The target is a bacterial IS110 family transposase.

Target sequence: MPMLAEQVDAVIGCDTHRDSHALEMTAPNGVPISQLEIRNDQHGFAEAVSWIAEHAPGPRFVVGLEGTRSYGVGLTRVLLAAGLMVVEVERPRRPARRRGKT

Starting nanobody, numbered sequentially: QVQLVESGGGLVQPGGRLRLSCAASGFTLAIFEVQWYRQSPGTERELVAAIEPLLGPADYGDSVKGRFTISRDNAKTTVYLEMNSLKPEDTATYYCSATRKTTEYWGRGTQVTVSS

This is the structural model for those sequences.
């Protein structure tokens, strides 16, 4: 029997940006299951919820999401309202954006 | 551990109302269809109401249409059955079930008794 700590069938990672978000569903062993890119708007959020409901391989999963209070705030709100477990993923520290390239 | 736990049953007079709750733990209830069934001794289990994943829609057995309402609060991982205008014929053990693909979970039931 697995430990009582998290028993999940998938982890969903979400890389958030101003206009869009990239979601990746992975098995607990790290194997990719499905990916989705959505617009950062209500239409995209509904698309994400439907995609999760359709492709989750089992009844337990967690969404790890960047910027829950910034670019990811809209998606976070929709996911929580749908009853999904959301945890915030901290961004790795990065050098200042001094390179300015496109 | 996966659990479905019904609550809210009890003794109520005809014409009364009750609200049943089905609280889920250990799994993501939002992606499951949830059903309420009821059964009286010596009878077969009867589907009372069902609600599709996420936001619905809902469907009802003929004997309860217009009197019962199923709803879900996915953030609280709970599904409700509002029962109004209760009749003695509604007396039964009420069971909550959650289904998705080949997965099926059942609660242990809560008793509703409608009597003077």
């Amino acid at each position: 029997m697995p430990m009582l700590a998290e028993q999940v069938d998938a982890v969903i990672g979400c890389d958030t940006h101003r206009d869009s978000h990239a979601l990746e569903m992975t098995a607990p062993n790290g194997v990719p299951i499905s990916q989705l890119e959505i617009r950062n708007d209500q239409h995209g959020f509904a698309e994400a919820v439907s995609w999760i409901a359709e492709h989750a391989p089992g009844p337990r999963f967690v969404v790890g999401l960047e910027g829950t209070r910034s670019y990811g705030v809209g998606l976070t709100r929709v996911l929580l309202a749908a009853g999904l477990m959301v945890v915030e993923v901290e961004r790795p520290r990065r050098p200042a954006r001094r390179r300015g390239k496109t | 551990q996966v659990q479905l736990v019904e609550s809210g049953g009890g003794l109520v007079q005809p014409g009364g109302r009750l609200r049943l709750s089905c609280a889920a733990s250990g799994f993501t209830l939002a992606i499951f269809e949830v059903q309420w069934y009821r059964q009286s001794p010596g009878t077969e289990r009867e589907l009372v109401a069902a609600i599709e994943p996420l936001l619905g829609p809902a469907d009802y057995g003929d004997s309860v249409k217009g009197r019962f309402t199923i709803s879900r609060d996915n953030a609280k991982t709970t599904v409700y059955l509002e029962m109004n205008s209760l009749k003695p014929e509604d007396t039964a053990t009420y069971y909550c079930s959650a289904t998705r693909k080949t997965t099926e979970y059942w609660g242990r039931g809560t008793q509703v008794t409608v009597s003077s």

All structures and binding effects here are model predictions, and experiments might show something different.

## Positions 28 and 100

We change the binder's T to I at position 28, in CDR1, and R to H at position 100, in CDR3. The pair is predicted to weaken binding. Neither design can be placed reliably on the target, so contacts offer no explanation, and the starting sequence remains the running best.

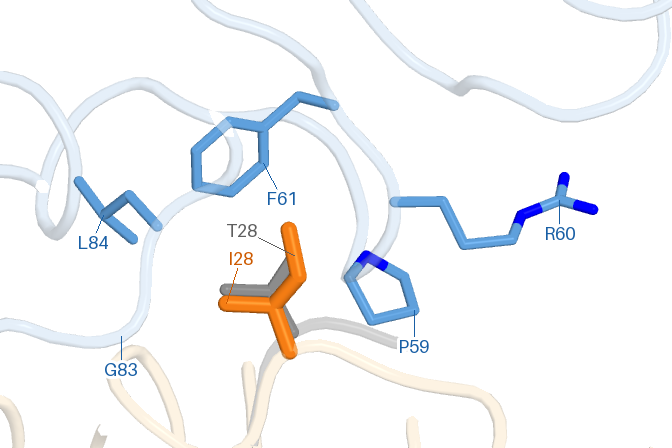
T to I at position 28 near target P59, F61 and L84, with the old side chain gray, the new one orange and target residues blue. Only one of the repeated predictions is pictured each time, with dashes for its possible hydrogen bonds; a bond that most other predictions lack is treated as absent in the text.

## Position 101

With K to R at position 101, in CDR3, predicted binding is essentially unchanged. The arginine hydrogen-bonds to the backbone of target E54 and A56, whereas the lysine had no dependable placement. This brings no clear gain, so we keep K101.

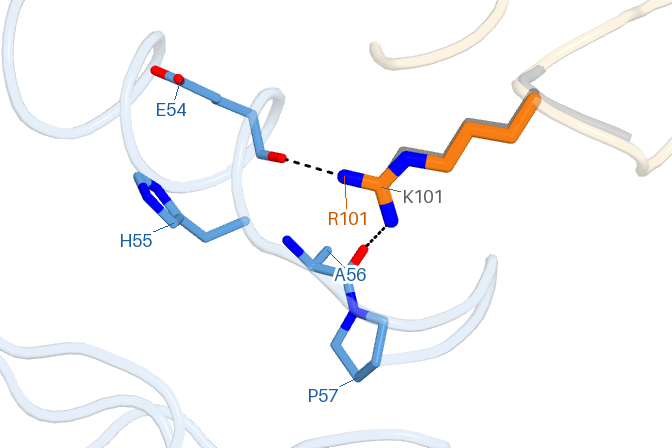
K to R at position 101, with target E54 through P57.

## Position 32

F to M at position 32, in CDR1, is predicted to strengthen binding greatly. The previously uncertain complex now has a defined arrangement, with M32 resting against target P59. Flexible methionine may fit beside the proline more easily than a rigid aromatic ring. This variant becomes the running best.

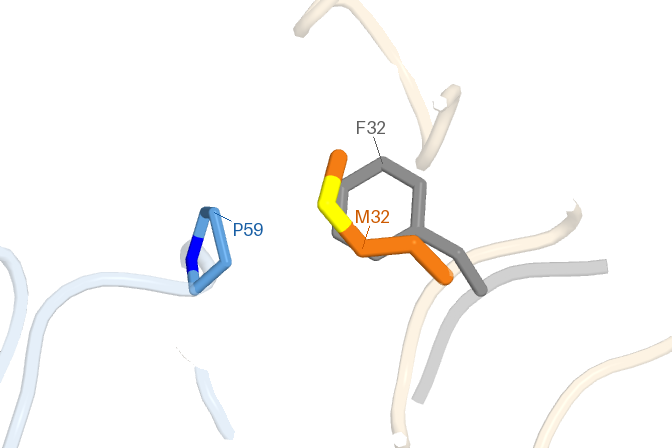
F to M at position 32, with target P59.

## Positions 101 and 105

Next we combine K to R at position 101 with Y to R at position 105, at the end of CDR3. Predicted binding is sharply reduced. R101 hydrogen-bonds to the backbone of target E54 and A56, which lysine only grazed. But the tyrosine's contact with target P59 gives way to a positive charge near target R60. Repulsion and lost packing are plausible causes, though the changes are not separated here. We keep neither.

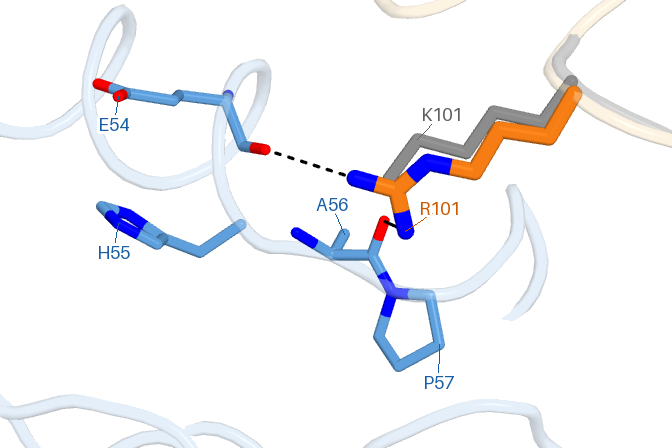
K to R at position 101, beside target E54, H55, A56 and P57.

## Position 105

Y to N at position 105 is computed to be highly unfavorable. The ring that lay against target P59 is gone, and the binder's placement becomes uncertain. A small polar amide probably cannot replace that broad surface, so Y105 stays.

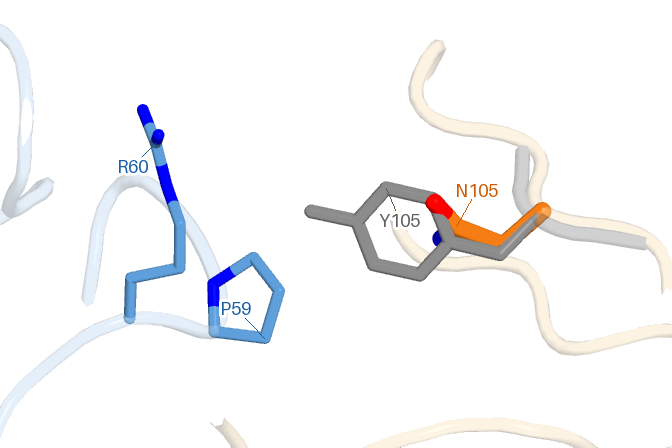
Y to N at position 105, overlaid on the earlier pose with target P59 and R60.

## Position 28

T to F at position 28 is predicted to diminish binding substantially. The main-chain hydrogen bond with target P59 survives, while the one from threonine's hydroxyl is lost. Phenylalanine still meets target F61 and also reaches L84 and M85, yet its ring may be too bulky to sit comfortably. We keep threonine.

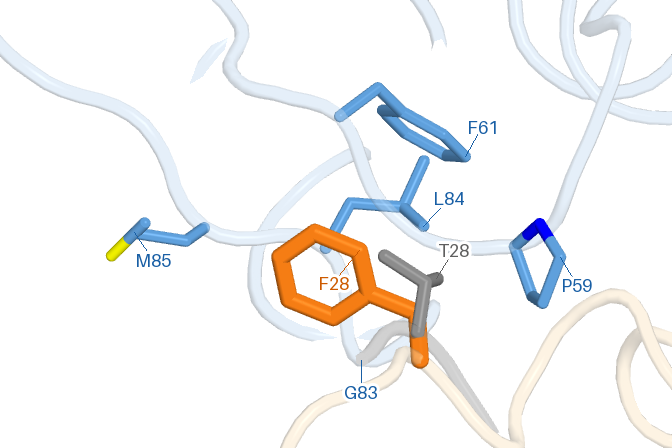
T to F at position 28, with target P59, F61, L84 and M85.

## Positions 28 and 100

Pairing T to P at position 28 with R to K at position 100 is predicted to weaken binding severely. T28 was hydrogen-bonded to target P59, and R100 to the backbone of target A53 and A56; now no reliable complex emerges. Proline lacks a backbone NH, making it a natural suspect, but this pair cannot establish that. Both changes are dropped.

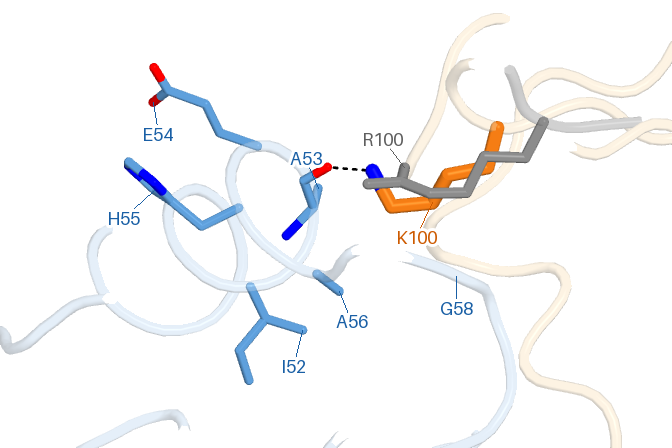
R to K at position 100, with target A53, A56 and their neighbors.

## Position 28

With T to V at position 28, predicted binding is improved. Valine keeps the main-chain bond to target P59 and the contact with F61, trading the hydroxyl's bond for nonpolar contact with P59. Since valine also lacks that hydroxyl, phenylalanine's trouble was more likely its size. A compact hydrophobic group seems to suit this spot, and V28 joins the running best.

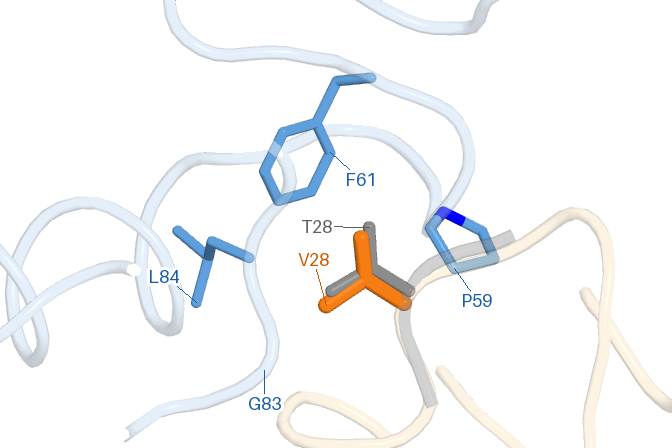
T to V at position 28, with target P59, F61 and L84.

## Position 27

F to D at position 27, in CDR1, is computed to be strongly unfavorable. Phenylalanine leaned on target P59, and with aspartate the binding geometry is unresolved. A short charged group is presumably a poor partner for proline's nonpolar ring. F27 stays.

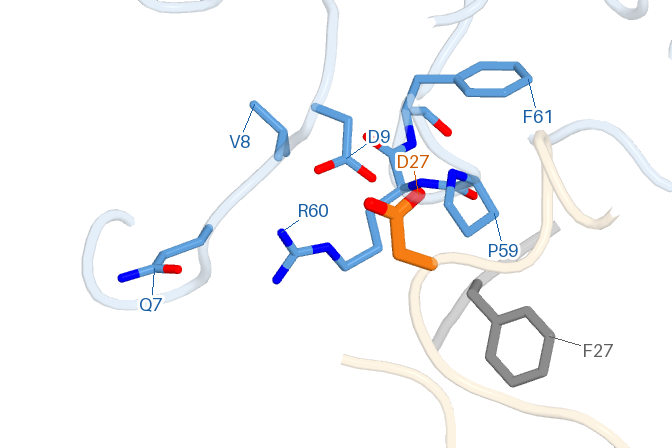
F to D at position 27, overlaid on the earlier pose near target D9, P59 and R60.

## Position 31

For I to P at position 31, in CDR1, predicted binding is greatly reduced. Isoleucine bridged target A53, P59 and F61, while the proline variant has no trustworthy placement. Proline may both remove that hydrophobic bridge and distort the loop. We retain I31.

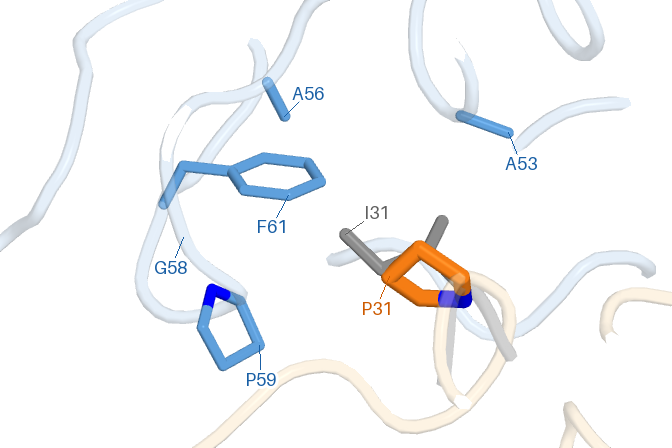
I to P at position 31, overlaid on the earlier pose with target A53, P59 and F61.

## Positions 100 and 101

R to K at position 100, together with K to R at position 101, is predicted to boost binding. K100 preserves the hydrogen bonds to the backbone of target A53 and A56. At 101, a bond to target A56 gives way to one with the backbone of E54, plus packing against P57.

Positive side chains plausibly suit the carbonyls exposed where this target helix ends. The gain belongs to the pair, which enters the running best. Lysine's tolerance here also strengthens our earlier suspicion of proline at 28.

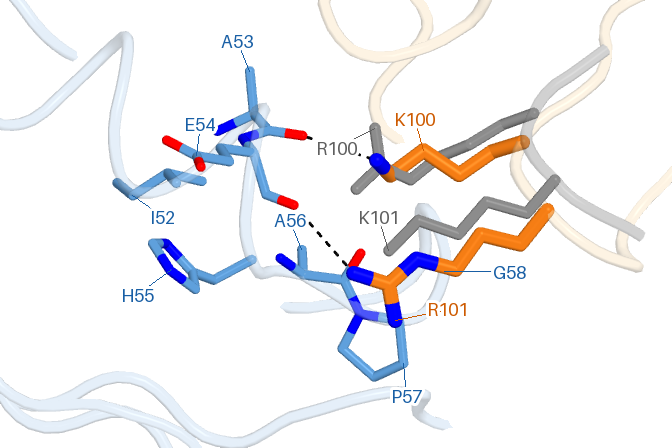
R to K at position 100 and K to R at position 101, with target A53, E54, A56 and P57.

## Position 30

A to K at position 30, in CDR1, is predicted to diminish binding markedly. Alanine only brushed target A82, and with lysine the complex is poorly defined. So light a contact explains little, though there may be no room for a long charged chain. A30 stays.

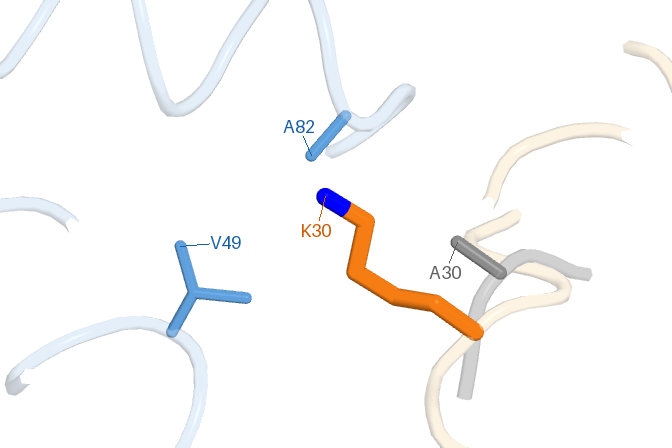
A to K at position 30, with target V49 and A82.

## Positions 27 and 54

We now change F to A at position 27 and L to W at position 54, in CDR2. The combination is computed to be very unfavorable. F27 contacted target P59, binder L54 lay against target V49 and A53, and the variant has no settled position. Lost packing, crowding by tryptophan or both could be responsible. Neither change is kept.

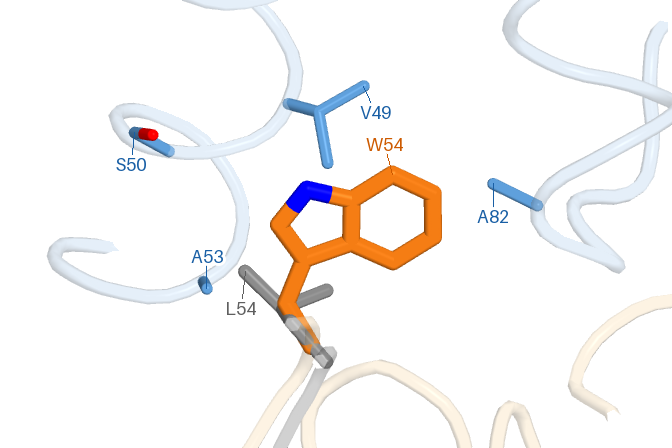
L to W at position 54, with target V49, S50, A53 and A82.

## Position 105

Y to K at position 105 is predicted to weaken binding. Tyrosine's contact with target P59 disappears, and lysine finds no lasting partner. Lost ring packing is the common thread with arginine and asparagine, suggesting that charge repulsion is not the whole story. We keep Y105.

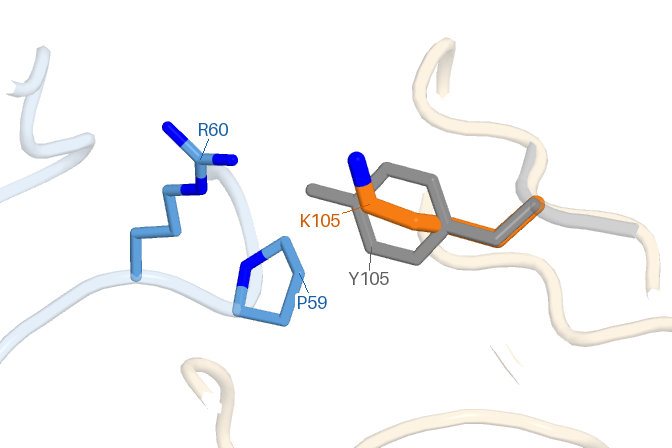
Y to K at position 105, with target P59 and R60.

## Positions 28 and 101

With V to E at position 28 and R to F at position 101, predicted binding is heavily reduced, and the binder's location becomes unclear. Glutamate brings charge to where valine met target P59, F61 and L84. Phenylalanine cannot reproduce arginine's hydrogen bond to target E54. Either could matter, and both are discarded.

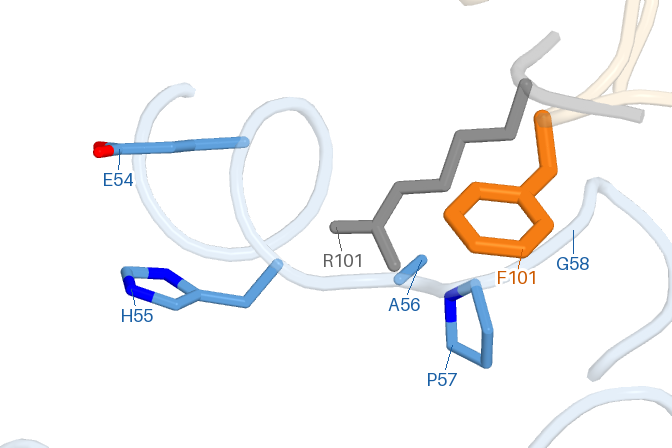
R to F at position 101, overlaid on the earlier pose with target E54 through G58.

## Position 26

G to Y at position 26, in CDR1, is predicted to weaken binding considerably. Glycine skimmed target R60, and tyrosine only skims R60 and M85. Elsewhere, binder K100 gains contact with target P57 while binder T103 loses P59. These shifts hardly explain so large an effect, though the loop may need glycine's backbone freedom. G26 stays.

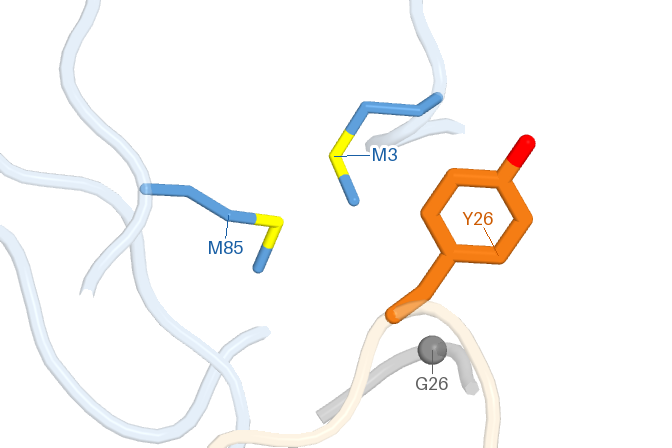
G to Y at position 26, with target M3 and M85.

## What this target asks of a binder

The best design overall carries V28, M32, K100 and R101. Its predicted binding is greatly improved over the start, and its interface is modelled with confidence.

Final sequence: QVQLVESGGGLVQPGGRLRLSCAASGFVLAIMEVQWYRQSPGTERELVAAIEPLLGPADYGDSVKGRFTISRDNAKTTVYLEMNSLKPEDTATYYCSATKRTTEYWGRGTQVTVSS

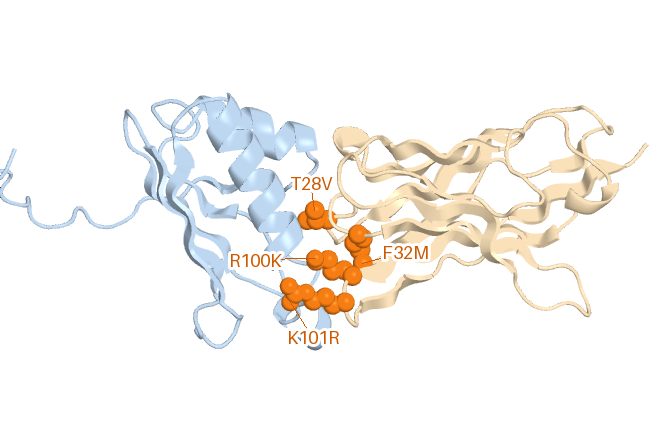
The final complex, with the target pale blue, the binder pale orange and side chains that differ from the start as orange spheres.

The predictions favor a largely nonpolar cradle around target P59, built from binder F27, V28, I31, M32, T103 and Y105. Within it they prefer aromatic rings at 27 and 105, methionine over phenylalanine at 32, and isoleucine at 31. Position 28 does best with a compact hydrophobic residue that keeps its main-chain bond to P59 while touching target F61 and L84.

Alongside the cradle, they favor K100 and R101 together, donating hydrogen bonds to the backbone of target A53, E54 and A56. Binder L54 covers target V49 and A53, and framework N74 meets target A82, though neither is tested alone.

The predictions argue against charged or small polar replacements for the rings around P59, proline in the contacting part of CDR1, and bulky side chains at 26, 28 or 30.